A tyrosine on a helix of the target, a plasmid stabilization protein, is the landmark of this site. The starting antibody Fv gathers its first light-chain loop around that ring, while its heavy chain meets a nearby loop rich in charged side chains.

Target sequence: MAQRNVIWTKTADLQFVGVLEYWVNRNKSNTYSLKLLELVKDRTSQIALTPYIYKSTDFKDYRVSILGNYSIYYKITDSQITITAFWDNRQDPKKLLQILKRNNL

Starting design: VH: QVQLVQSGAEVKKPGASVKVSCKASGYTFDDHYMHWVRQAPGQGLEWMGRIDPDDGETKYAPRLQDRVTMTRDTSTSTVYMELSSLRSEDTAVYYCARTSKSGLAYWGQGTTVTVSS VL: DVVMTQSPLSLPVTLGQPASISCKSSQSGPGNELLYRLNWFQQRPGQSPRRLIYEGSNRASGVPDRFSGSGSGTDFTLKISRVEAEDVGVYYCMQAARFPYTFGQGTRLEIK

In silico complex, binder last:
Amino acid sequence: MAQRNVIWTKTADLQFVGVLEYWVNRNKSNTYSLKLLELVKDRTSQIALTPYIYKSTDFKDYRVSILGNYSIYYKITDSQITITAFWDNRQDPKKLLQILKRNNL
Amino acid sequence: QVQLVQSGAEVKKPGASVKVSCKASGYTFDDHYMHWVRQAPGQGLEWMGRIDPDDGETKYAPRLQDRVTMTRDTSTSTVYMELSSLRSEDTAVYYCARTSKSGLAYWGQGTTVTVSS
Amino acid sequence: DVVMTQSPLSLPVTLGQPASISCKSSQSGPGNELLYRLNWFQQRPGQSPRRLIYEGSNRASGVPDRFSGSGSGTDFTLKISRVEAEDVGVYYCMQAARFPYTFGQGTRLEIK
């Protein structure tokens, strides 16, 4: 019944693509980036099925799913899961809040 | 530190409107939804709706959708709830409540609205 | 609308004894959706509601560890392991998974 579509904001998509490109360039191979792509696809599918099992945030209705060194930030509507950030966990959390605010506008 | 301070009690006649304010402090106003919940005398709690103070987007309970309006003033960190075409069954204590962790974590002190002829 | 049904509606308890309040929803969701959006509130006489439990089982800040929440599917429970005099009041469950948000009817806890 509640099959929600997964969509990505421009910011989140650029963050994810940026991570994939970083690893291809660093490793001189696409092997890890293809693995990461598959892991993210599997996780976002799981988020769409059971969006509330992952951690809540203090910022409105945003939730977060931790995937290794990365965090997938998303919000939930009746028909959609919107991926609002793909975040390297070692970065400054205040910078993340600013990104989430921009996507919300 | 989070404080939600509501406007004072109101007495209204049927058919009038009432506008209750909720002034927020102790946090970044735009970052959290604000909800309104009412409680008729001797009865349970009824969710009325919520507003996103950042862009003013609202969701209202379907039973009240035609009569309730929620607004905000970001310059004063204040949310308003207006209920029109008042009836005696609208007599209640009206609460504002701020979201945290997928629920209503912080509550105002309540505003009593009495609708009588 | 999701209807939340509490039982009992009146709960007299002997001081120091356990108490248990049930809340049932009229609908379920995938992946235990209702549990992760279930809240419990306490309202002492003459006061605003106070959140006790969020997301089914997490105690809010400042809530004593004698309060616990649990559940699955459509069945949710608030337990007080040892009732104290200050626990007198009305307890509400609330679902925040689907609009409109809805509360149970309340359970009045009294010391007998």

All the structures and binding effects here are predicted by computation, and none is measured. Binder residues carry H: or L: for the heavy or light chain, target residues have no prefix, and numbering runs sequentially along each chain. Each variant is built on the template, the best design so far, and replaces it only by improving on it.

## Variant 1

H:Asp52 forms a salt bridge with Lys60, H:Ser102 hydrogen-bonds to Arg63, and L:Tyr36 rests on Tyr52 and Ile53. Should we expect H:D52N/H:S102P/L:Y36M to boost binding?

No, expect a decline. No reliable pose emerges, so contacts cannot explain it, though losing a charge, stiffening a loop and removing a ring could each contribute.

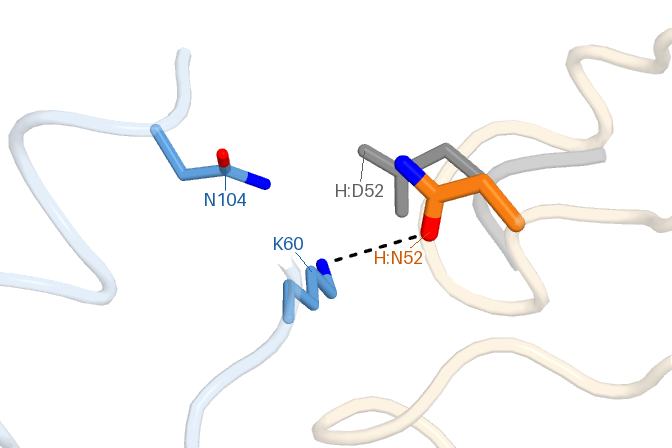
H:D52N is shown near Lys60 and Asn104, with the old side chain gray, the new one orange and target residues blue. Only one of the repeated predictions is pictured each time, with dashes for its possible hydrogen bonds; the discussion ignores those that don't recur across predictions.

## Variant 2

H:Asp54 grazes Lys60, L:Tyr36 lies against Tyr52 and Ile53, and L:Glu55 bonds to Ser56 and Arg63. Should H:D54G/L:Y36F/L:E55R be considered a downgrade from the template?

No, it is predicted to be essentially a lateral move. The antibody sits elsewhere, with L:Phe36 against Leu20, Ser33, Leu34 and Leu37, and L:Arg55 paired with Asp13. This says little about the original site, and the starting design remains the template.

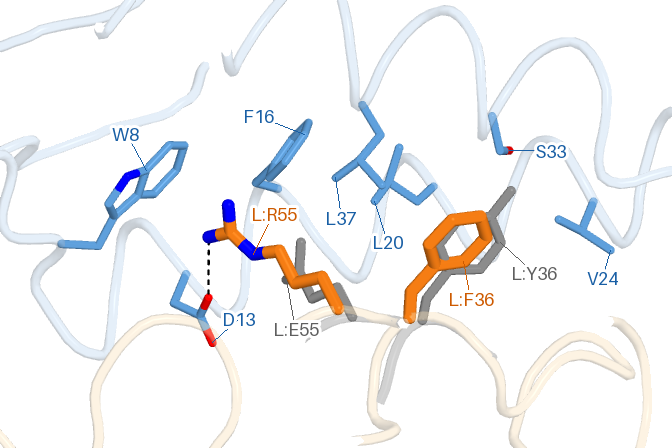
L:Y36F/L:E55R is shown near Trp8, Asp13, Phe16 and Leu20, with the old binder laid onto the new pose.

## Variant 3

H:Asp31 touches Phe59 and pairs with Lys101, H:Asp55 has no steady partner, and L:Pro30 just brushes Leu49. What happens to binding in the H:D31N/H:D55M/L:P30R variant?

It is predicted to go up, and this becomes the template. L:Arg30 lies along Met1 and Arg4, despite the latter's like charge, and hydrogen-bonds to the backbones of Ala2 and Asp78. H:Asn31 keeps Phe59 and trades its salt bridge for a backbone bond with Lys60, H:Met55 stays free, and H:Asp52 gains a hydrogen bond to Asn104. The arginine's reach is a plausible cause, but it is not tested alone.

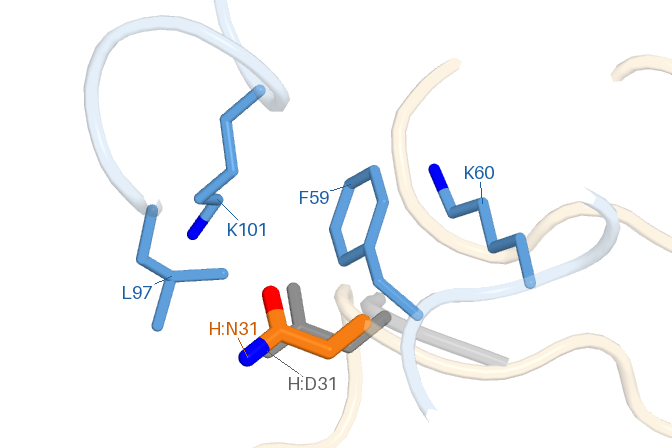
H:D31N is shown beside Phe59, Lys60 and Lys101.

## Variant 4

H:Tyr33 covers Lys60 and bonds to Asp61, H:Asp54 now pairs with Lys60, H:Arg98 pairs with Asp58, and L:Arg37 leans on Tyr52. Is H:Y33R/H:D54E/H:R98Y/L:R37I an upgrade or a downgrade?

A predicted downgrade. H:Arg33 forms a salt bridge with Asp61, while H:Glu54 and L:Ile37 keep the old partners. The ring's packing on Lys60, the Asp58 bridge and the Asn104 bond all disappear, probably outweighing the new pair.

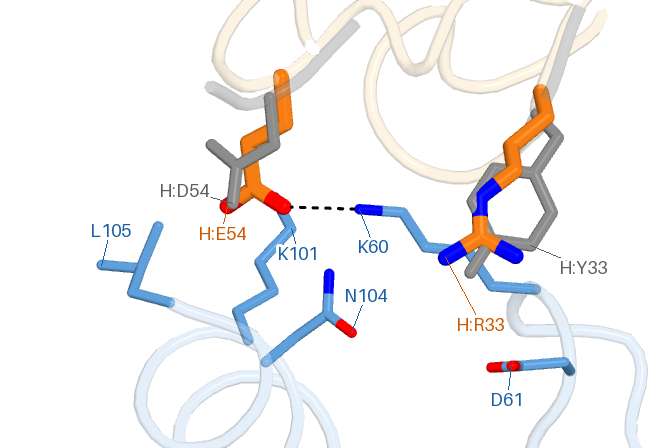
H:Y33R/H:D54E is shown with Lys60, Asp61 and Asn104.

## Variant 5

H:Asp30 bonds through its backbone to Lys60 and H:Ser102 bonds to Arg63, while H:Ala105 and L:Ala97 make no lasting contact. Should we expect H:D30T/H:S102G/H:A105L/L:A97L to boost binding?

Yes, a boost is predicted, and these changes carry forward. H:Thr30 adds a hydrogen bond to Lys101, and L:Leu97 reaches Tyr52. H:Gly102 gives up Arg63, and H:Leu105 stays off the target. Elsewhere, L:Arg37 gains a salt bridge with Asp61. That pair and the extra nonpolar cover on Tyr52 may both help.

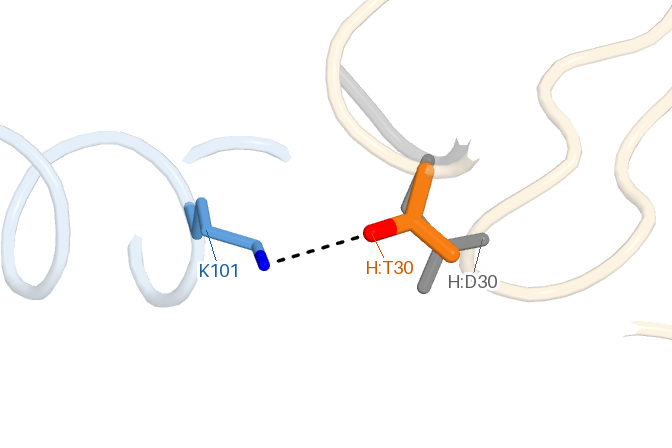
H:D30T is shown next to Lys101.

## Variant 6

H:Thr99, L:Gly31 and L:Asn58 all lack steady contact with the target. Should H:T99G/L:G31I/L:N58K count as a downgrade?

No, it is a computed upgrade and the new template. The new residues do not engage the target either, but L:Arg98 gains a salt bridge with Asp78, and L:Arg37 no longer crowds the like-charged Arg63. The effect seems indirect, perhaps because adding and removing glycines alters the shapes the loops can take.

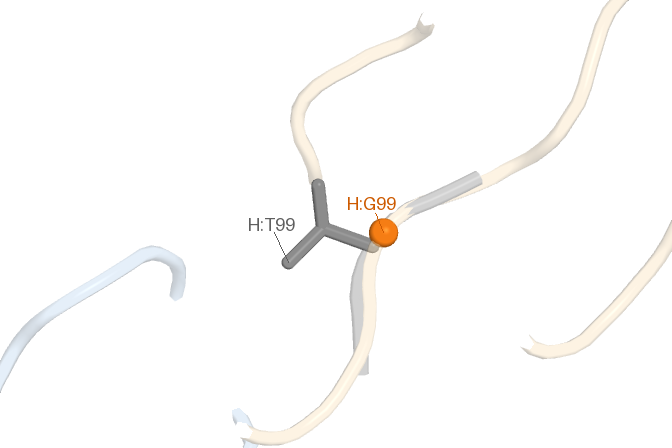
H:T99G is shown, with no target residue near enough to draw.

## Variant 7

L:Glu33 pairs with Arg4 and touches Tyr52, L:Glu55 hydrogen-bonds to Ser56, and L:Arg98 pairs with Asp78. What happens to binding with L:E33M/L:E55V/L:R98K?

It is predicted to fall sharply. The complex cannot be placed with confidence, so there are no new contacts to read. Putting nonpolar side chains where two glutamates meet polar partners is a reasonable suspect.

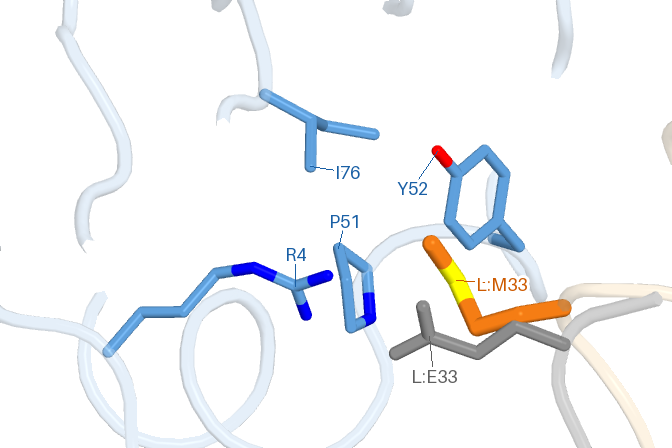
L:E33M is shown near Arg4 and Tyr52, with the variant laid onto the earlier design's pose.

## Variant 8

H:Arg50 and L:Arg37 pair with Asp61, H:Arg98 with Asp58, and L:Arg30 with Asp78. For binding to the target, is H:R50T/H:R98Y/L:R30Q/L:R37H an upgrade or a downgrade?

A large downgrade, as modelled. All those salt bridges vanish. L:Gln30 touches Met1 and bonds to Arg4, and L:His37 stays on Tyr52, but L:Tyr36 loses Ile53 and L:Leu97 loses Tyr52. The target's aspartates appear to want positive partners, which these largely neutral replacements cannot supply.

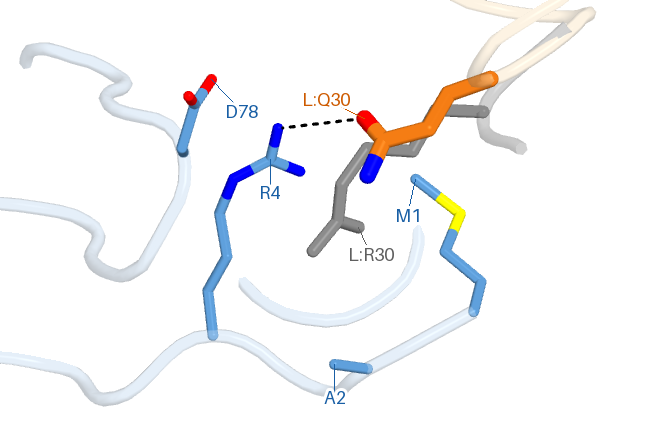
L:R30Q is shown among Met1, Ala2, Arg4 and Asp78.

## Variant 9

L:Arg30 holds the target's N-terminus and Asp78, L:Glu33 pairs with Arg4, and L:Arg37 spans Tyr52 and Asp61. Should we expect L:R30Y/L:E33D/L:R37K to boost binding?

No, expect a decline. L:Tyr30 merely rests on Arg4. L:Asp33 and L:Lys37 still touch Tyr52 but form no salt bridges, and the lysine sits near the positive Arg63. Both preserve charge, which suggests that reach and shape matter too.

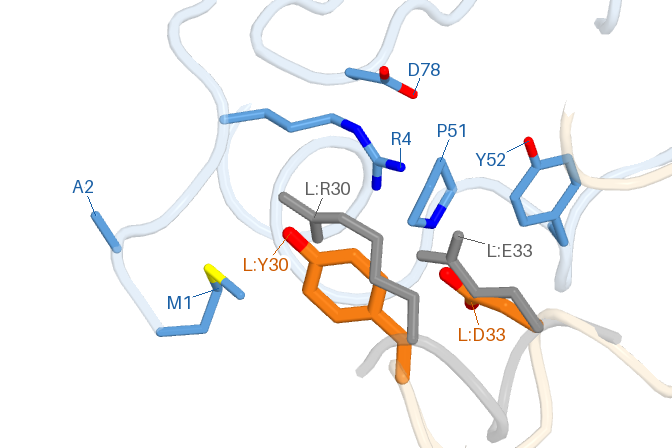
L:R30Y/L:E33D is shown with Met1, Arg4, Tyr52 and Asp78.

## Variant 10

H:Thr28 skims Lys101, H:Asp54 skims Lys60 and Lys101, and L:Arg37 engages Tyr52 and Asp61. Should H:T28Y/H:D54W/L:R37H be considered a downgrade?

Yes, a severe one is predicted. H:Trp54 settles against the target's Lys101 and Leu105, while H:Tyr28 finds no partner. L:His37 hydrogen-bonds to Tyr52 but drops Asp61, and the neighboring light-chain packing thins just as in variant 8. Their shared histidine may be responsible.

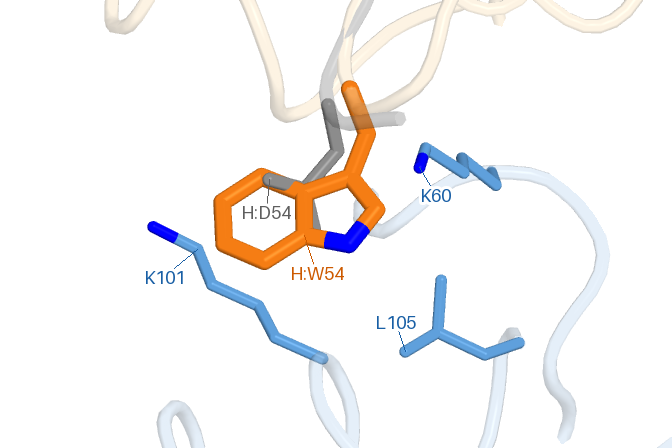
H:D54W is shown beside Lys60, Lys101 and Leu105.

## Variant 11

H:Asn31 touches Phe59 and bonds to Lys101, and L:Glu33 meets Arg4 and Tyr52. H:Leu105 and L:Tyr101 have no steady target partner. What happens to binding with H:N31D/H:L105A/L:E33D/L:Y101P?

It is expected to go down. H:Asp31 restores a salt bridge with Lys101, but L:Asp33 misses Arg4, L:Arg98 loses Asp78, and L:Arg37 again approaches Arg63. These shifts may explain the decline, though H:Ala105 and L:Pro101 could also disturb the loops without touching the target.

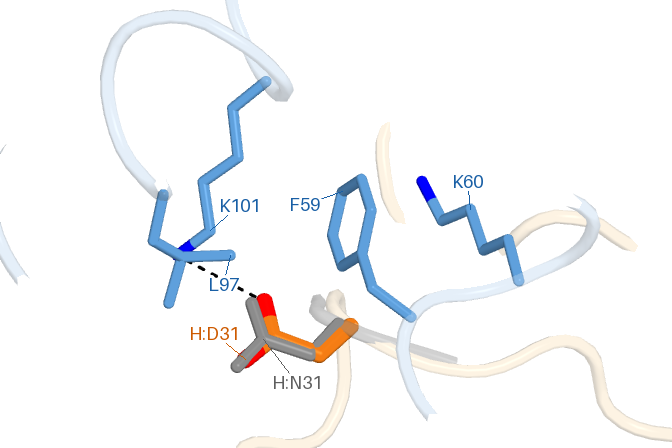
H:N31D is shown near Phe59, Lys60 and Lys101.

## Variant 12

H:Asp54 lightly touches Lys60 and Lys101, H:Lys101 lies against Thr57, and L:Glu33 contacts Arg4 and Tyr52. Is H:D54Q/H:K101Q/L:E33Y an upgrade or a downgrade?

A steep predicted downgrade. The pose changes, putting H:Gln54 at Lys10, H:Gln101 at Val6 and Trp8, and L:Tyr33 at Leu20. Removing these charges may undermine the original arrangement without offering an equally good alternative.

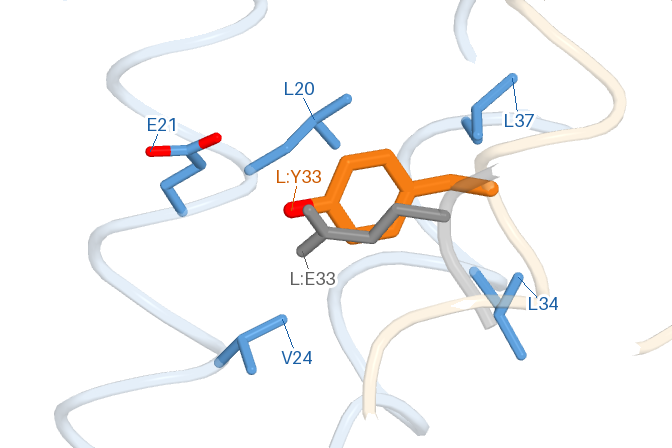
L:E33Y is shown near Leu20, Glu21 and Val24, with the old binder laid onto the new pose.

## Variant 13

H:Thr30 bonds through its backbone to Lys60, H:Asn31 meets Phe59 and Lys101, H:Met55 has no steady contact, and L:Arg98 pairs with Asp78. Should we expect H:T30D/H:N31D/H:M55D/L:R98Q to boost binding?

No, expect essentially no change. H:Asp30 keeps the backbone bond, H:Asp31 pairs with Lys101, and H:Asp55 and L:Gln98 stay clear of the target. Unless gains and losses cancel, these positions are tolerant. Since the heavy-chain changes restore starting residues, the gains in variants 3 and 5 may owe more to their other changes.

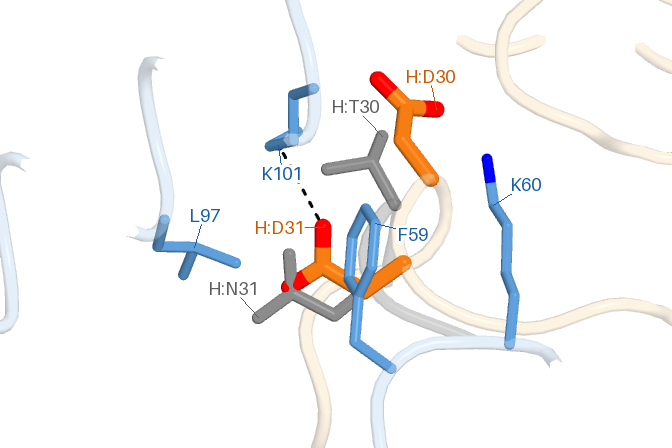
H:T30D/H:N31D is shown with Phe59, Lys60 and Lys101.

## Variant 14

H:Met55 is unengaged, while H:Arg98 pairs with Asp58 and L:Arg98 with Asp78. Should H:M55L/H:R98Y/L:R98D be considered a downgrade?

Yes, a computed downgrade. H:Leu55 reaches the target's Asn104 and Leu105, but both salt bridges go, as does the bond from L:Arg30 to Ala2. Variant 13 tolerates losing L:Arg98, so suspicion falls on the missing Asp58 bridge, or on placing an acid near Asp78.

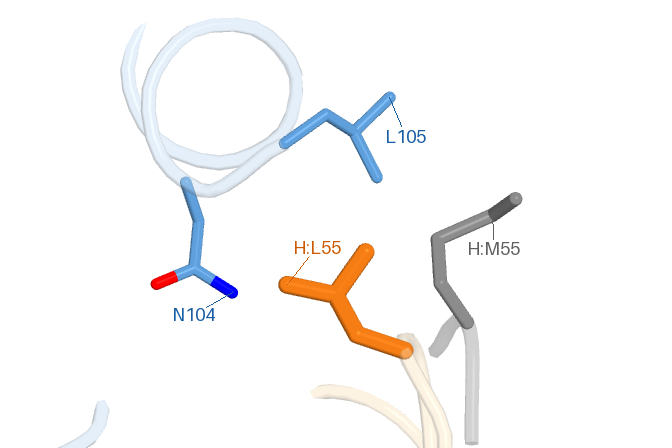
H:M55L is shown beside Asn104 and Leu105.

## Variant 15

H:Thr28 grazes Lys101, H:Tyr33 lies across Lys60 and Asp61, and L:Arg37 links Tyr52 and Asp61. Is H:T28S/H:Y33L/L:R37Q an upgrade or a downgrade?

A major downgrade is predicted. H:Ser28 behaves like the threonine, H:Leu33 keeps only Lys60, and L:Gln37 keeps only Tyr52. Withdrawing from Asp61 is the likely cost, which new bonds from H:Asn31 and H:Asp54 to Lys60 apparently cannot repay.

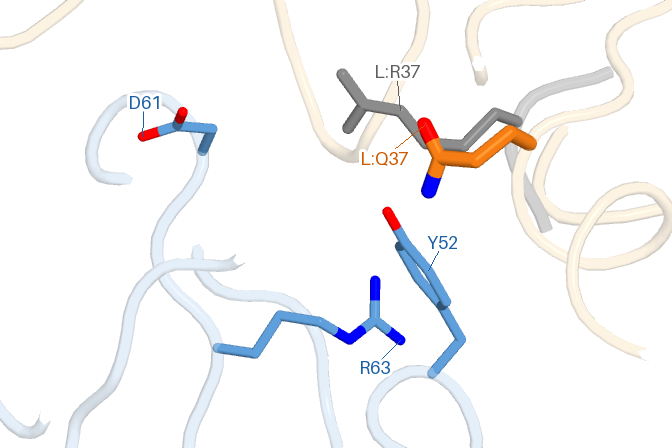
L:R37Q is shown with Tyr52, Asp61 and Arg63.

## Variant 16

H:Thr30 bonds to Lys60, H:Met55 and H:Gly102 have no lasting contacts, and L:Glu33 meets Arg4 and Tyr52. Is H:T30D/H:M55D/H:G102S/L:E33D a step up or down for binding?

A long step down, as modelled. L:Asp33 keeps both partners this time, and H:Ser102 regains Arg63. However, H:Asp30 only brushes Lys60, L:Arg37 crowds Arg63, H:Asp52 loses Asn104, and L:Arg30 loses its salt bridge with Asp78. Because variant 13 tolerates H:T30D/H:M55D, the serine or the shorter acid may be shifting the fit, though the contacts do not say which.

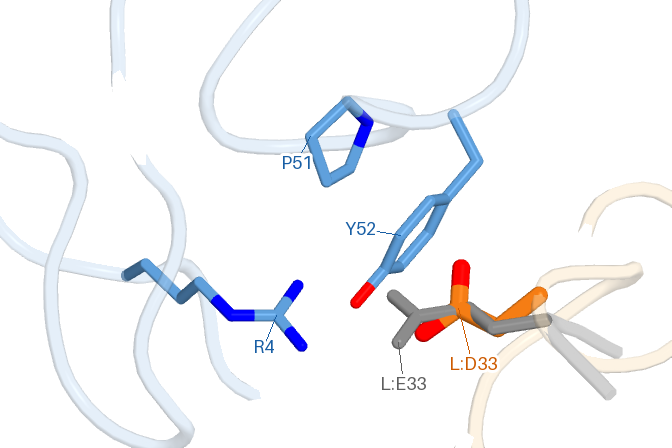
L:E33D is shown near Arg4, Pro51 and Tyr52.

## What the target wants

The best design is variant 6, which also carries the changes of variants 3 and 5. It is predicted to bind far better than the start, with moderate confidence in the modelled interface.

Final design: VH: QVQLVQSGAEVKKPGASVKVSCKASGYTFTNHYMHWVRQAPGQGLEWMGRIDPDMGETKYAPRLQDRVTMTRDTSTSTVYMELSSLRSEDTAVYYCARGSKGGLLYWGQGTTVTVSS VL: DVVMTQSPLSLPVTLGQPASISCKSSQSGRINELLYRLNWFQQRPGQSPRRLIYEGSKRASGVPDRFSGSGSGTDFTLKISRVEAEDVGVYYCMQALRFPYTFGQGTRLEIK

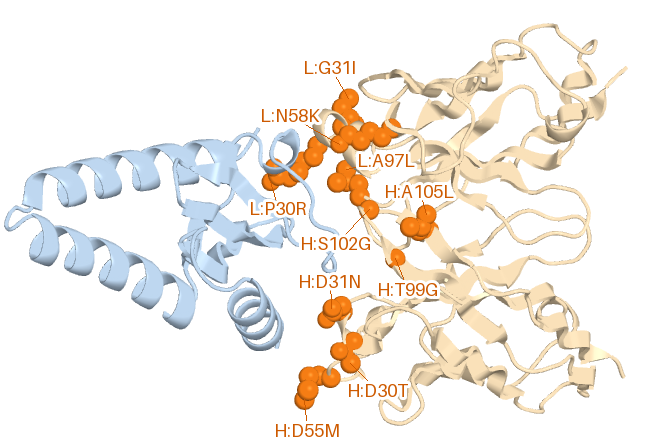
The whole final complex is shown with the target pale blue, the binder pale orange and side chains that differ from the start as orange spheres.

The predictions favor arginines facing the target's aspartates: H:Arg98 at Asp58, H:Arg50 and L:Arg37 at Asp61, and L:Arg30 at Asp78 and the N-terminus. They favor acids opposite its basic residues, with H:Asp52 at Lys60 and the longer L:Glu33 at Arg4. Aromatic and nonpolar side chains complete the fit, with H:Tyr33 across Lys60 and Asp61, and L:Tyr36 and L:Leu97 around Tyr52. H:Gly99 and H:Gly102 each accompany a gain, perhaps through loop shape, while heavy-chain positions 30, 31 and 55 look more forgiving.

Since no change is tested alone, recurring patterns are the best guide to what to avoid. Every variant that replaces L:Arg37, L:Glu33, H:Arg98 or H:Tyr33 is predicted to bind less well, even when the replacement keeps the charge, and added hydrophobic contact at the target's C-terminus does not make up the difference.